# Minibinder mutants against a Pseudonocardia phosphoribosyltransferase domain-containing protein

Target, a phosphoribosyltransferase domain-containing protein from Pseudonocardia: MGAALVDLVLPADCAGCGAPEAPWCGRCAGWLGPPSVPWLPGGPEVVAAGRYTGPLRSALLRYKERGRRDLAGPLAEVLSPALDELTGGGVTWLVPAPSRSSAARARGGDHVARLCRTLAAGRGDVRVAAALRLTRRARDSVGLDAGQRAANLAGRLRVRPSALPPPGAYVVLVDDVVTTGATLRACRAALNGAGVAADVALVLCDATGGHIRS

Starting binder: MEFERILIIVQYHGLNVIHEFAELYLKGKRKEFRDLIMEILNEQGVKYTEEQLDKLEEESIKEVKEWIKEKAQ

In silico complex, binder last:
Amino acid sequence: MGAALVDLVLPADCAGCGAPEAPWCGRCAGWLGPPSVPWLPGGPEVVAAGRYTGPLRSALLRYKERGRRDLAGPLAEVLSPALDELTGGGVTWLVPAPSRSSAARARGGDHVARLCRTLAAGRGDVRVAAALRLTRRARDSVGLDAGQRAANLAGRLRVRPSALPPPGAYVVLVDDVVTTGATLRACRAALNGAGVAADVALVLCDATGGHIRS
Amino acid sequence: MEFERILIIVQYHGLNVIHEFAELYLKGKRKEFRDLIMEILNEQGVKYTEEQLDKLEEESIKEVKEWIKEKAQ
């Protein structure tokens, strides 16, 4: 077990459960179950790899928050069965939701875009169009405070025309977590405004169900 | 909306602006800290009571303190 894994993965604890086996071990993978389809009225159709809980939540937070870039491969593998629900006989264009972190946007590093590129690297039928970006929050601008600018996410989304997928492309929006659907709706609207249909989305974690009761 | 769900929404989206929360906390800018929570909720279309916002502020301060401590190691 350990000798075979050293060549593929440095000795690292499982991001889901902490076991010193692999970055994403078979027990945590087995916990996920099949992909699900959370309902977002007024938004794109969403396929989620799992729920925003347990080992998947832990792994995502380590990937996003604690610099575990080595998790891009394992998390792309988590997304792959959910992506299979959305792919068919042609090319699928993944459009990542833009980073909402100002620090990551400035560096050009984006954990969702990295997941998309990792998925595409293993699949000849998948391409990535990083066609969306998010402008700075208003408080970073001279002369206005945050309360005077629109808090509306749609007003901050911009399309990169040179990065759009080709005309008529089959597009899947990608994000790490769906909570209210506001991000996905705003991304879809921005793409629609640029003439790009974006009626389906793929997310790592579903956090839409109001099933969390104390 | 139930508080626990609102808290998950704020905690998840708050990570995107954790550096901003930390700066506001360290500078003692409590109104601006609270305004940033409201901005997140408004962007997400989430309605809340003043009591819920008070609790969200308390929980967010706890999260920021832990984040600052972790970065200082």
């Amino acid at each position: 077990m350990g000798a075979a894994l050293v060549d593929l993965v440095l000795p690292a604890d499982c991001a889901g459960c902490g076991a010193p086996e692999a970055p994403w071990c078979g027990r945590c993978a087995g916990w996920l179950g099949p992909p699900s389809v959370p309902w977002l009225p007024g938004g794109p159709e969403v396929v989620a790899a799992g729920r925003y809980t347990g080992p998947l939540r832990s792994a995502l937070l380590r990937y996003k928050e604690r610099g575990r870039r080595d998790l891009a491969g394992p998390l792309a593998e988590v997304l792959s069965p959910a992506l299979d629900e959305l792919t068919g006989g042609g090319v699928t264009w993944l459009v990542p939701a833009p980073s909402r972190s100002s620090a990551a946007r400035a560096r050009g590093g984006d954990h969702v875009a990295r997941l998309c590129r990792t998925l595409a690297a293993g699949r000849g039928d998948v391409r990535v169009a990083a066609a969306l970006r998010l402008t700075r929050r208003a408080r970073d601008s001279v002369g206005l405070d945050a309360g005077q600018r629109a808090a509306n996410l749609a007003g901050r989304l911009r399309v990169r025309p040179s990065a759009l997928p080709p005309p008529g492309a089959y597009v899947v929006l990608v994000d790490d977590v769906v909570t209210t659907g506001a991000t996905l709706r705003a991304c879809r609207a921005a793409l629609n405004g640029a003439g790009v249909a974006a009626d389906v989305a793929l997310v790592l974690c579903d956090a839409t169900g109001g099933h969390i009761r104390s | 909306m139930e508080f626990e769900r609102i808290l998950i929404i704020v905690q998840y989206h708050g990570l995107n602006v954790i550096h901003e929360f930390a700066e506001l906390y360290l500078k003692g800018k409590r109104k601006e800290f609270r305004d940033l929570i409201m901005e997140i909720l408004n962007e997400q279309g989430v309605k809340y009571t003043e009591e819920q916002l008070d609790k969200l502020e308390e929980e967010s301060i706890k999260e920021v303190k832990e984040w600052i401590k972790e970065k200082a190691q």

All structures and binding outcomes here are computed predictions, not measurements.

## 1. Glu4→Gln, Tyr12→Phe, Asn16→Glu, Glu20→Asp

In binder helix 1, Tyr12 hydrogen-bonds to target Asp176, Asn16 hydrogen-bonds to target Lys64, Glu20 lies near target Asp140, and Glu4 has no partner. Introduce these changes and predicted binding declines. The binder shifts, Phe12 lacks the hydrogen-bonding hydroxyl, and Glu16 pairs with target Lys64 but approaches the like-charged Asp176. Either drawback could contribute.

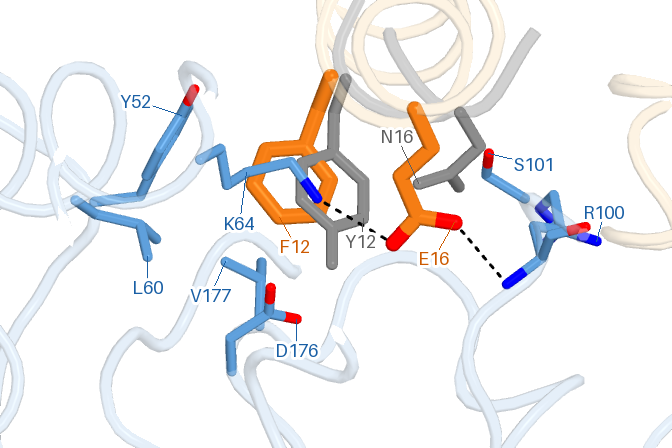
Tyr12→Phe and Asn16→Glu with target Tyr52, Lys64 and Asp176 (old side chains gray, new orange, target blue). In every panel, a dashed line is a polar contact in that particular model; the text follows the consensus of the predictions, so the two can differ.

## 2. Glu2→Ser, His13→Phe, Asn16→Asp

Loop residue Glu2 makes no lasting contact, while helix 1 residues His13 and Asn16 hydrogen-bond to target Thr179 and Lys64, respectively. The changes appear to improve predicted binding, and this mutant becomes the incumbent. Phe13 rests against target Arg100 and Thr179. Asp16 forms salt bridges with target Lys64 and Arg100, suggesting that a short acid suits this basic patch.

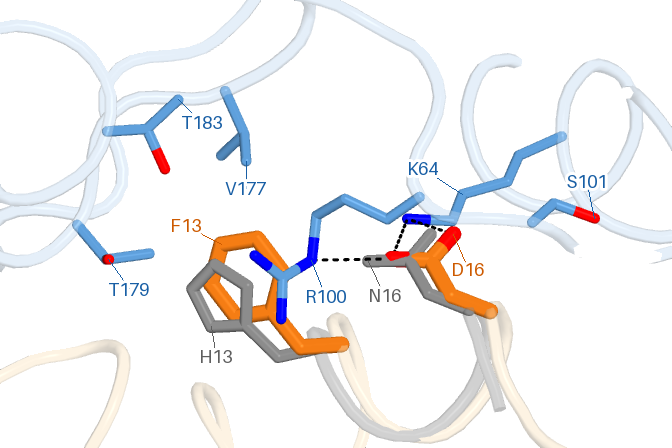
Asn16→Asp and His13→Phe with target Lys64, Arg100 and Thr179.

## 3. Leu15→Phe, Glu43→Asn

Leu15 in helix 1 contacts target Lys64 and Glu65, and Glu43 in helix 2 pairs with target Arg100, Arg137 and Arg156. This pair hurts predicted binding badly. Phe15 keeps the leucine's partners, but neutral Asn43 gives up the salt bridges, and binder Glu39 loses target Arg139. In this background, the lost charge pairing is a plausible cause.

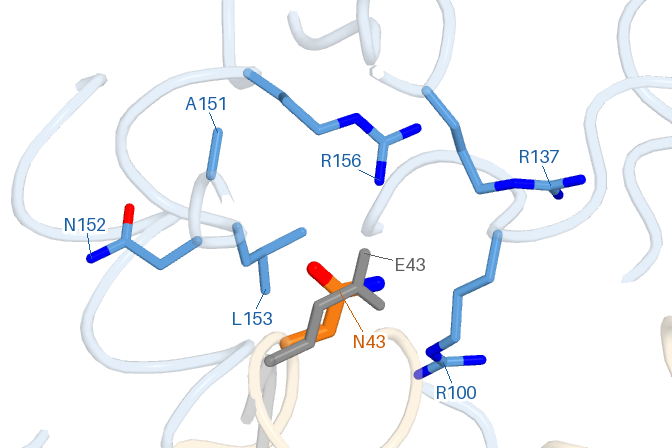
Glu43→Asn with target Arg100, Arg137 and Arg156.

## 4. Glu20→Tyr, Asp35→Trp

Glu20 now pairs with target Arg139, and Asp35 in helix 2 grazes target Arg149. Relative to the incumbent, this mutant is predicted to bind worse. Both new rings only brush the target, apparently offering too little to replace the salt bridge.

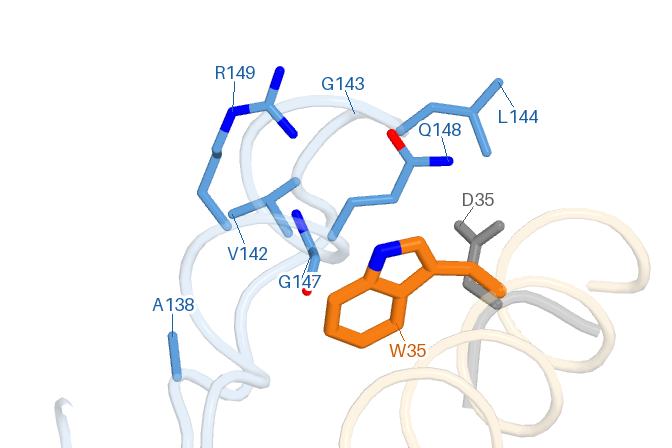
Asp35→Trp with target Ala138, Val142, Gln148 and Arg149.

## 5. Ile9→Ala, Asp16→Glu, Glu20→Lys, Glu39→Asp

Ile9 in helix 1 lies against target Thr179. Asp16, Glu20 and helix 2 residue Glu39 all pair with basic target side chains. The changes bring a steep decline in predicted binding. No reliable binding arrangement emerges, so the loss cannot be traced to particular contacts.

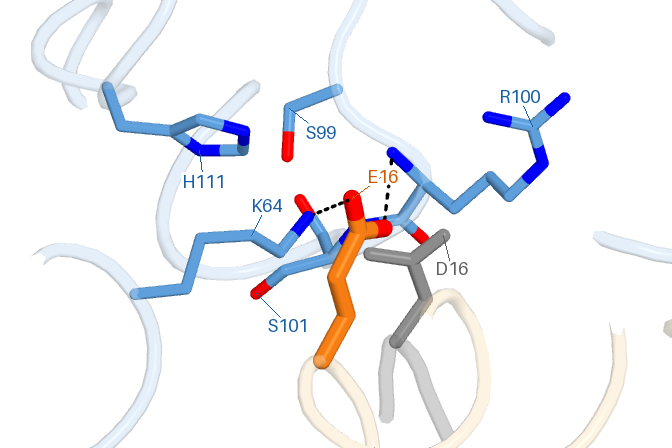
Asp16→Glu with target Lys64, Arg100 and Ser101.

## 6. Ile8→Pro, Gln52→Glu

Ile8 in helix 1 touches target Tyr52, whereas binder Gln52 in helix 3 has no partner. The changes appear to impair predicted binding. Pro8 still meets the tyrosine, but binder Arg5 and Phe13 lose packing against target Thr208 and Thr179, respectively. Proline lacks a backbone amide hydrogen and may distort the helix.

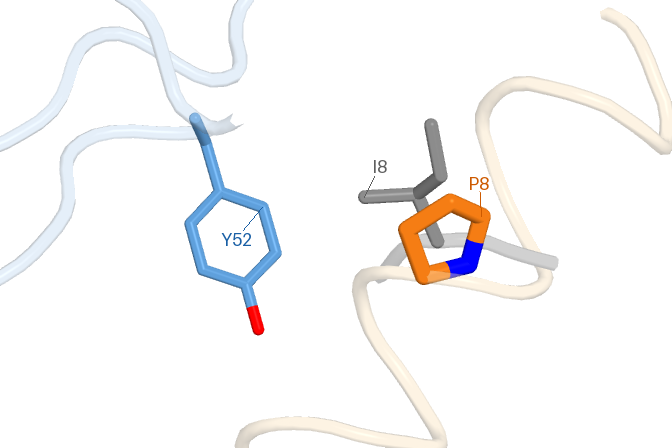
Ile8→Pro with target Tyr52.

## 7. Tyr12→Ile, Asp35→Phe

Tyr12 sits among target Tyr52, Leu60, Leu61, Lys64, Asp176 and Val177, and Asp35 skims target Arg149. This pair helps predicted binding and gives the new incumbent. Ile12 retains only target Tyr52 and Val177, and Phe35 makes no stable contact. The binder repositions, bringing its Leu15 against target Leu61, so the smaller side chain at 12 may let helix 1 seat better.

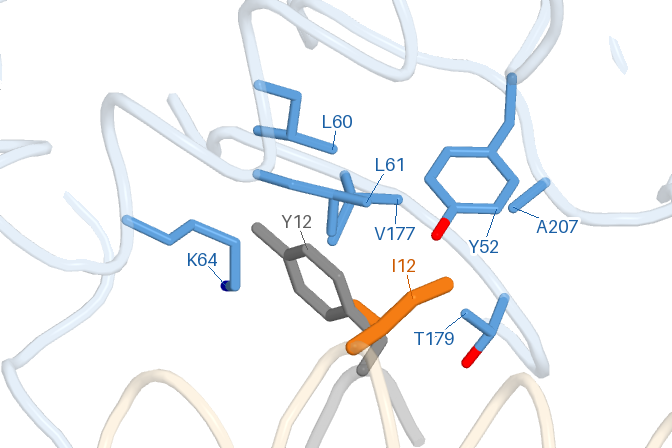
Tyr12→Ile with target Tyr52, Leu61 and Val177.

## 8. Arg5→Lys, Glu39→Tyr, Glu43→Lys, Gln44→Ser

Arg5 in helix 1 hydrogen-bonds to the target backbone at Thr179, Ala207 and Thr208. In helix 2, Glu39 touches target Ala150, Glu43 pairs with target Arg100 and Arg156, and Gln44 bonds to target Thr180 and Thr183. The mutant is expected to bind far worse than the incumbent. The model finds no dependable placement, perhaps because hydrogen-bonding anchors are altered while a positive charge is introduced beside arginines.

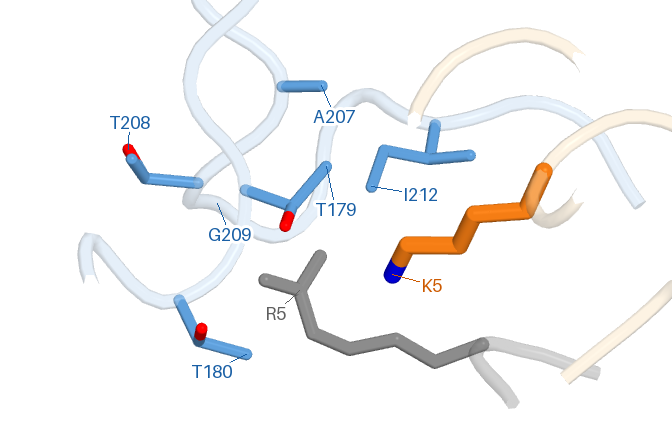
Arg5→Lys, overlaid on the earlier design's pose, with target Thr179, Ala207 and Thr208.

## 9. Phe13→His, Leu15→Phe, Asn42→Asp, Glu43→Asn

Phe13 contacts target Arg100, Val177 and Thr179, and Leu15 contacts target Leu61 and Lys64. In helix 2, Asn42 grazes target Ala150, and Glu43 pairs with target Arg100 and Arg156. Introduce these changes and predicted binding improves, making this the incumbent. His13 regains its hydrogen bond to target Thr179 and Phe15 extends to target Glu65, while Asp42 and Asn43 make only glancing contact. Leu15→Phe and Glu43→Asn fared badly in mutant 3, so their effect evidently depends on the surrounding sequence.

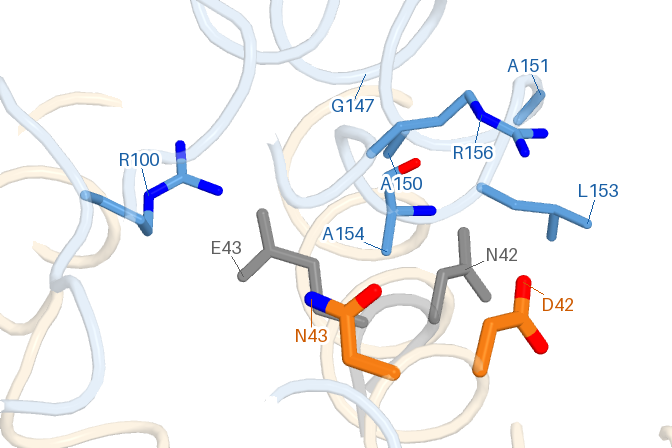
Glu43→Asn and Asn42→Asp with target Arg100, Ala150, Leu153 and Arg156.

## 10. Glu20→Arg, Lys29→Ser

Glu20 now forms a salt bridge with target Arg100, and loop residue Lys29 has no partner. The changes appear to weaken predicted binding. Neither new residue engages the target, and reversing the charge beside its arginine is the likelier cause.

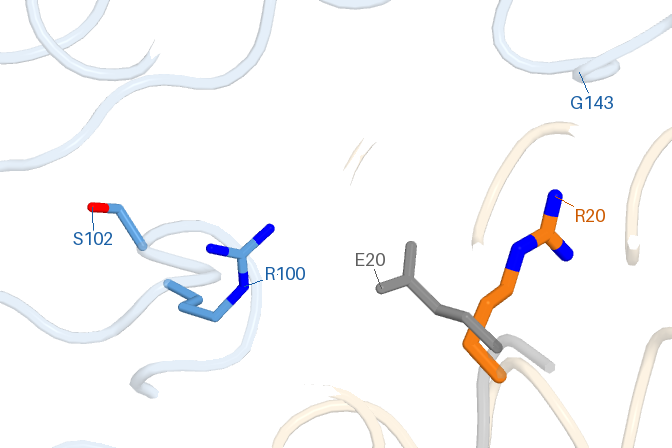
Glu20→Arg with target Arg100 and Ser102.

## 11. Phe15→Tyr, Glu32→Lys, Phe35→Arg

Phe15 lies across target Leu61, Lys64 and Glu65, while Glu32 and Phe35 in helix 2 lack lasting contacts. This set leaves predicted binding about the same, and the incumbent stays. Tyr15 keeps target Leu61 and Lys64, and the other changed positions remain unengaged, which may explain the tolerance.

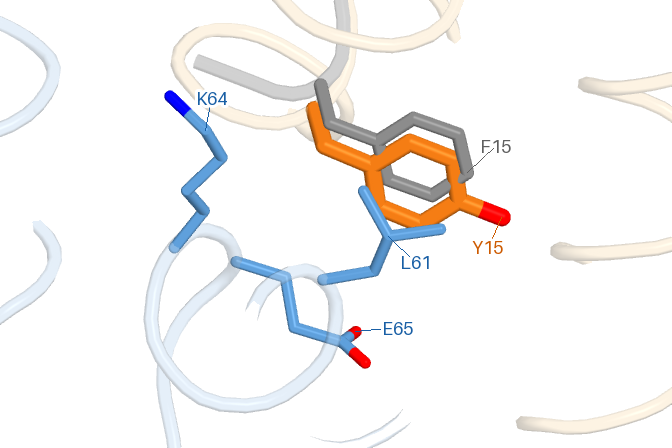
Phe15→Tyr with target Leu61, Lys64 and Glu65.

## 12. Ile8→Leu, Phe15→Val, Leu24→Tyr, Lys71→Ile

Ile8 and Leu24 in helix 1 currently have no partners, Phe15 covers target Leu61, Lys64 and Glu65, and Lys71 in helix 3 pairs with that glutamate. The mutant is predicted to bind about as well as the incumbent, which is retained. Val15 keeps the same partners, suggesting that a ring is unnecessary. A hydrogen bond from Tyr24 to target Arg137 may offset the lost salt bridge.

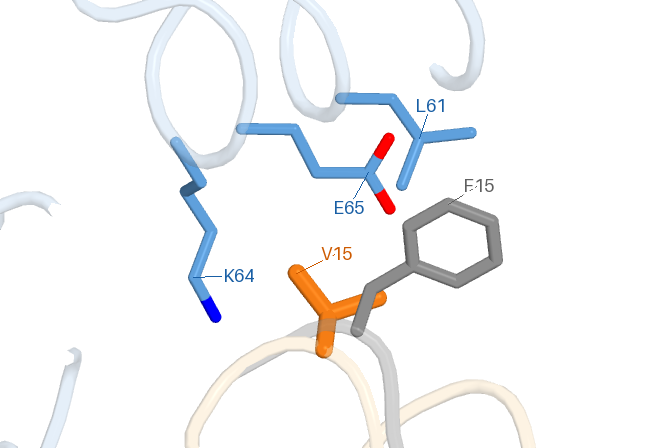
Phe15→Val with target Leu61, Lys64 and Glu65.

## 13. Ile12→Phe, Gln44→Lys

Ile12 nestles against target Tyr52, Val177 and Thr179, and Gln44 hydrogen-bonds to target Thr179, Thr180 and Thr183. Predicted binding falls sharply with these changes. No credible complex is obtained. The ring may crowd helix 1, and lysine, unlike an amide, cannot accept hydrogen bonds through its side chain.

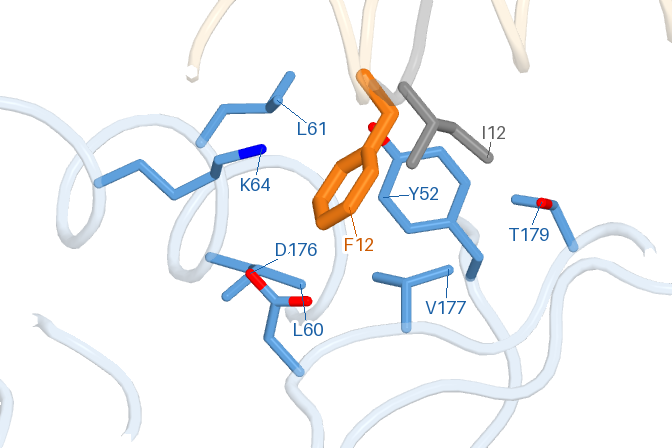
Ile12→Phe with target Tyr52, Val177 and Thr179.

## 14. Arg5→Tyr, Leu36→Asp, Glu39→Trp, Lys71→Ala

Arg5 bonds to the target backbone, Leu36 in helix 2 grazes target Arg100, Glu39 pairs with that arginine, and Lys71 pairs with target Glu65. The changes appear to impair predicted binding. Tyr5 still makes backbone hydrogen bonds, and Asp36 pairs with target Arg137 and Arg139. These may not repay the salt bridges lost at binder positions 39 and 71.

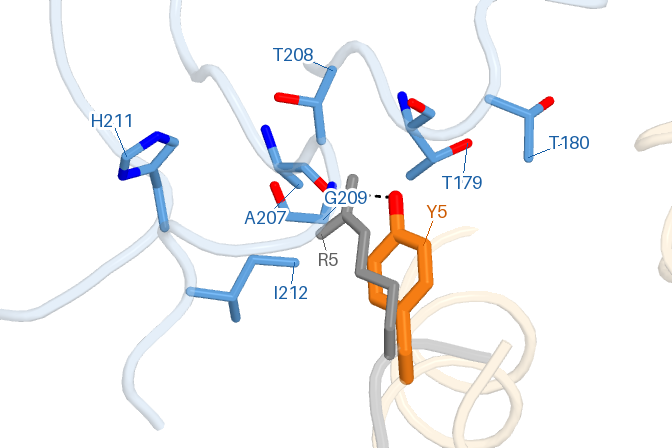
Arg5→Tyr with target Thr179, Ala207, Thr208 and Gly209.

## 15. Glu20→Ile, Gln44→Leu

Glu20 pairs with target Arg100, and Gln44 bonds to target Thr179, Thr180 and Thr183. This pair greatly hurts predicted binding. The binder moves, leaving Ile20 skimming target Ser102 and Leu44 against target Ala182. Nonpolar side chains cannot supply the original polar interactions, which probably explains the loss.

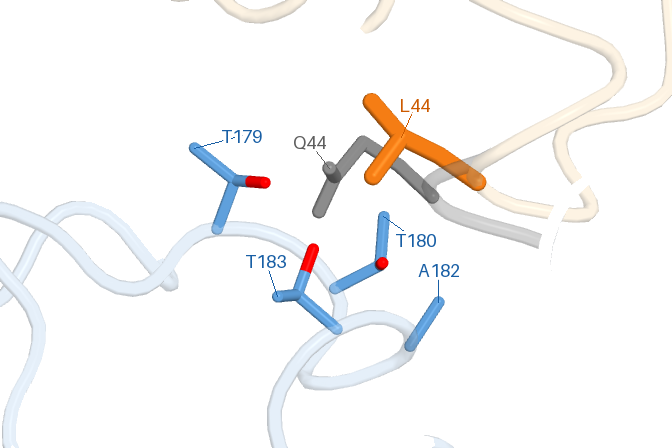
Gln44→Leu with target Thr179, Thr180, Ala182 and Thr183.

## 16. Asp16→Glu, Glu32→Arg, Asn43→Leu, Gly45→Lys

Asp16 pairs with target Lys64, Glu32 has no partner, and Asn43 and loop residue Gly45 brush target Ala182. Relative to the incumbent, this mutant is expected to bind worse. Glu16 leaves the lysine for target Ser99, Arg100 and His111, Leu43 meets target Arg100 and Leu153, and Lys45 rests on target Ala182. With so much contact gained, the cause is unclear.

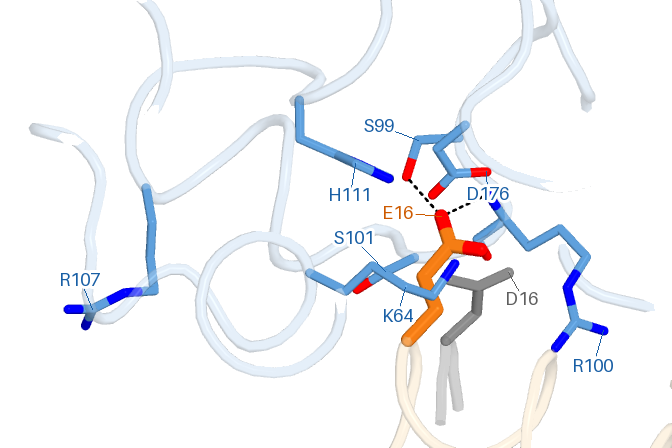
Asp16→Glu with target Lys64, Ser99, Arg100 and His111.

## 17. Arg5→Gln, Glu32→Met, Glu39→Arg, Gln44→His

Arg5 and Gln44 hydrogen-bond around target Thr179, Glu39 pairs with target Arg100, and Glu32 is unengaged. Introduce these changes and predicted binding drops steeply. In the displaced binder, Gln5 loses the backbone bonds, Arg39 loses the salt bridge, and His44 bonds only to target Thr180. New contact between Met32 and target Leu144 apparently cannot compensate.

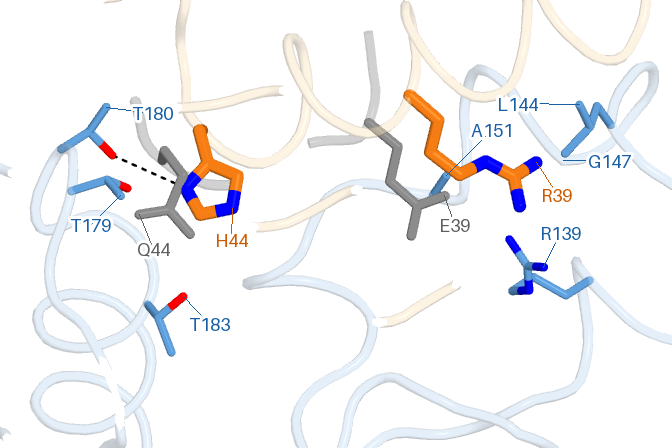
Gln44→His and Glu39→Arg with target Leu144, Thr179, Thr180 and Thr183.

## 18. Ile12→Phe, Glu32→Leu

Ile12 contacts target Tyr52, Val177 and Thr179, while Glu32 has no partner. The changes appear to impair predicted binding severely. Phe12 trades target Thr179 for Asp176, the binder shifts, and its Gln44 loses target Thr183. Since Leu32 remains unengaged, the ring is the likelier cause.

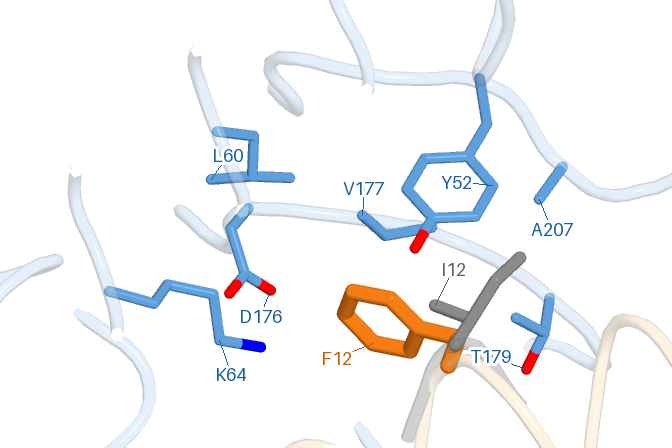
Ile12→Phe with target Tyr52, Asp176, Val177 and Thr179.

## What the predictions favor

Mutant 9 is the best design overall, with a confidently modelled interface and far better predicted binding than the start. It carries Glu2→Ser, Tyr12→Ile, Leu15→Phe, Asn16→Asp, Asp35→Phe, Asn42→Asp and Glu43→Asn, with His13 restored.

Final binder: MSFERILIIVQIHGFDVIHEFAELYLKGKRKEFRFLIMEILDNQGVKYTEEQLDKLEEESIKEVKEWIKEKAQ

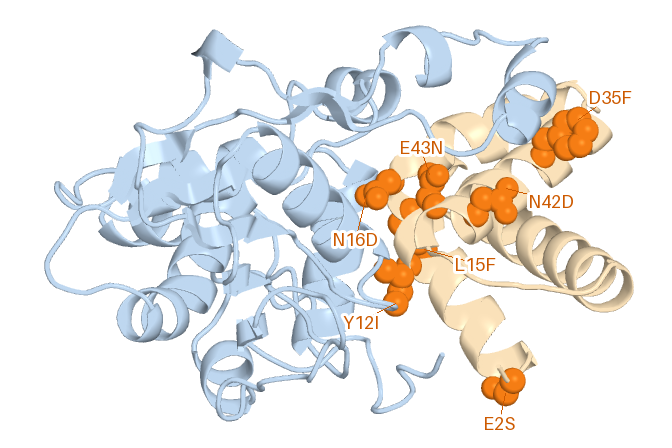
The final complex, with the target pale blue, the binder pale orange and side chains that differ from the start as orange spheres.

No change was tested alone, so the preferences are inferences. The predictions favor hydrogen bonding around target Thr179, with binder Arg5 reaching the backbone, His13 meeting Thr179, and Gln44 also engaging Thr180 and Thr183. They favor a compact, branched Ile12 against target Tyr52 and Val177. Binder position 15, over target Leu61 and Lys64, accepts aliphatic or aromatic side chains. The target's basic residues call for acids, with Asp16 at Lys64 and Glu20 and Glu39 at Arg100.

The predictions disfavor phenylalanine at binder position 12, proline at 8, glutamate at 16, and replacement of Arg5, Glu20 or Glu39. Above all, they favor keeping Gln44, since every mutant that replaces it is predicted to bind far worse.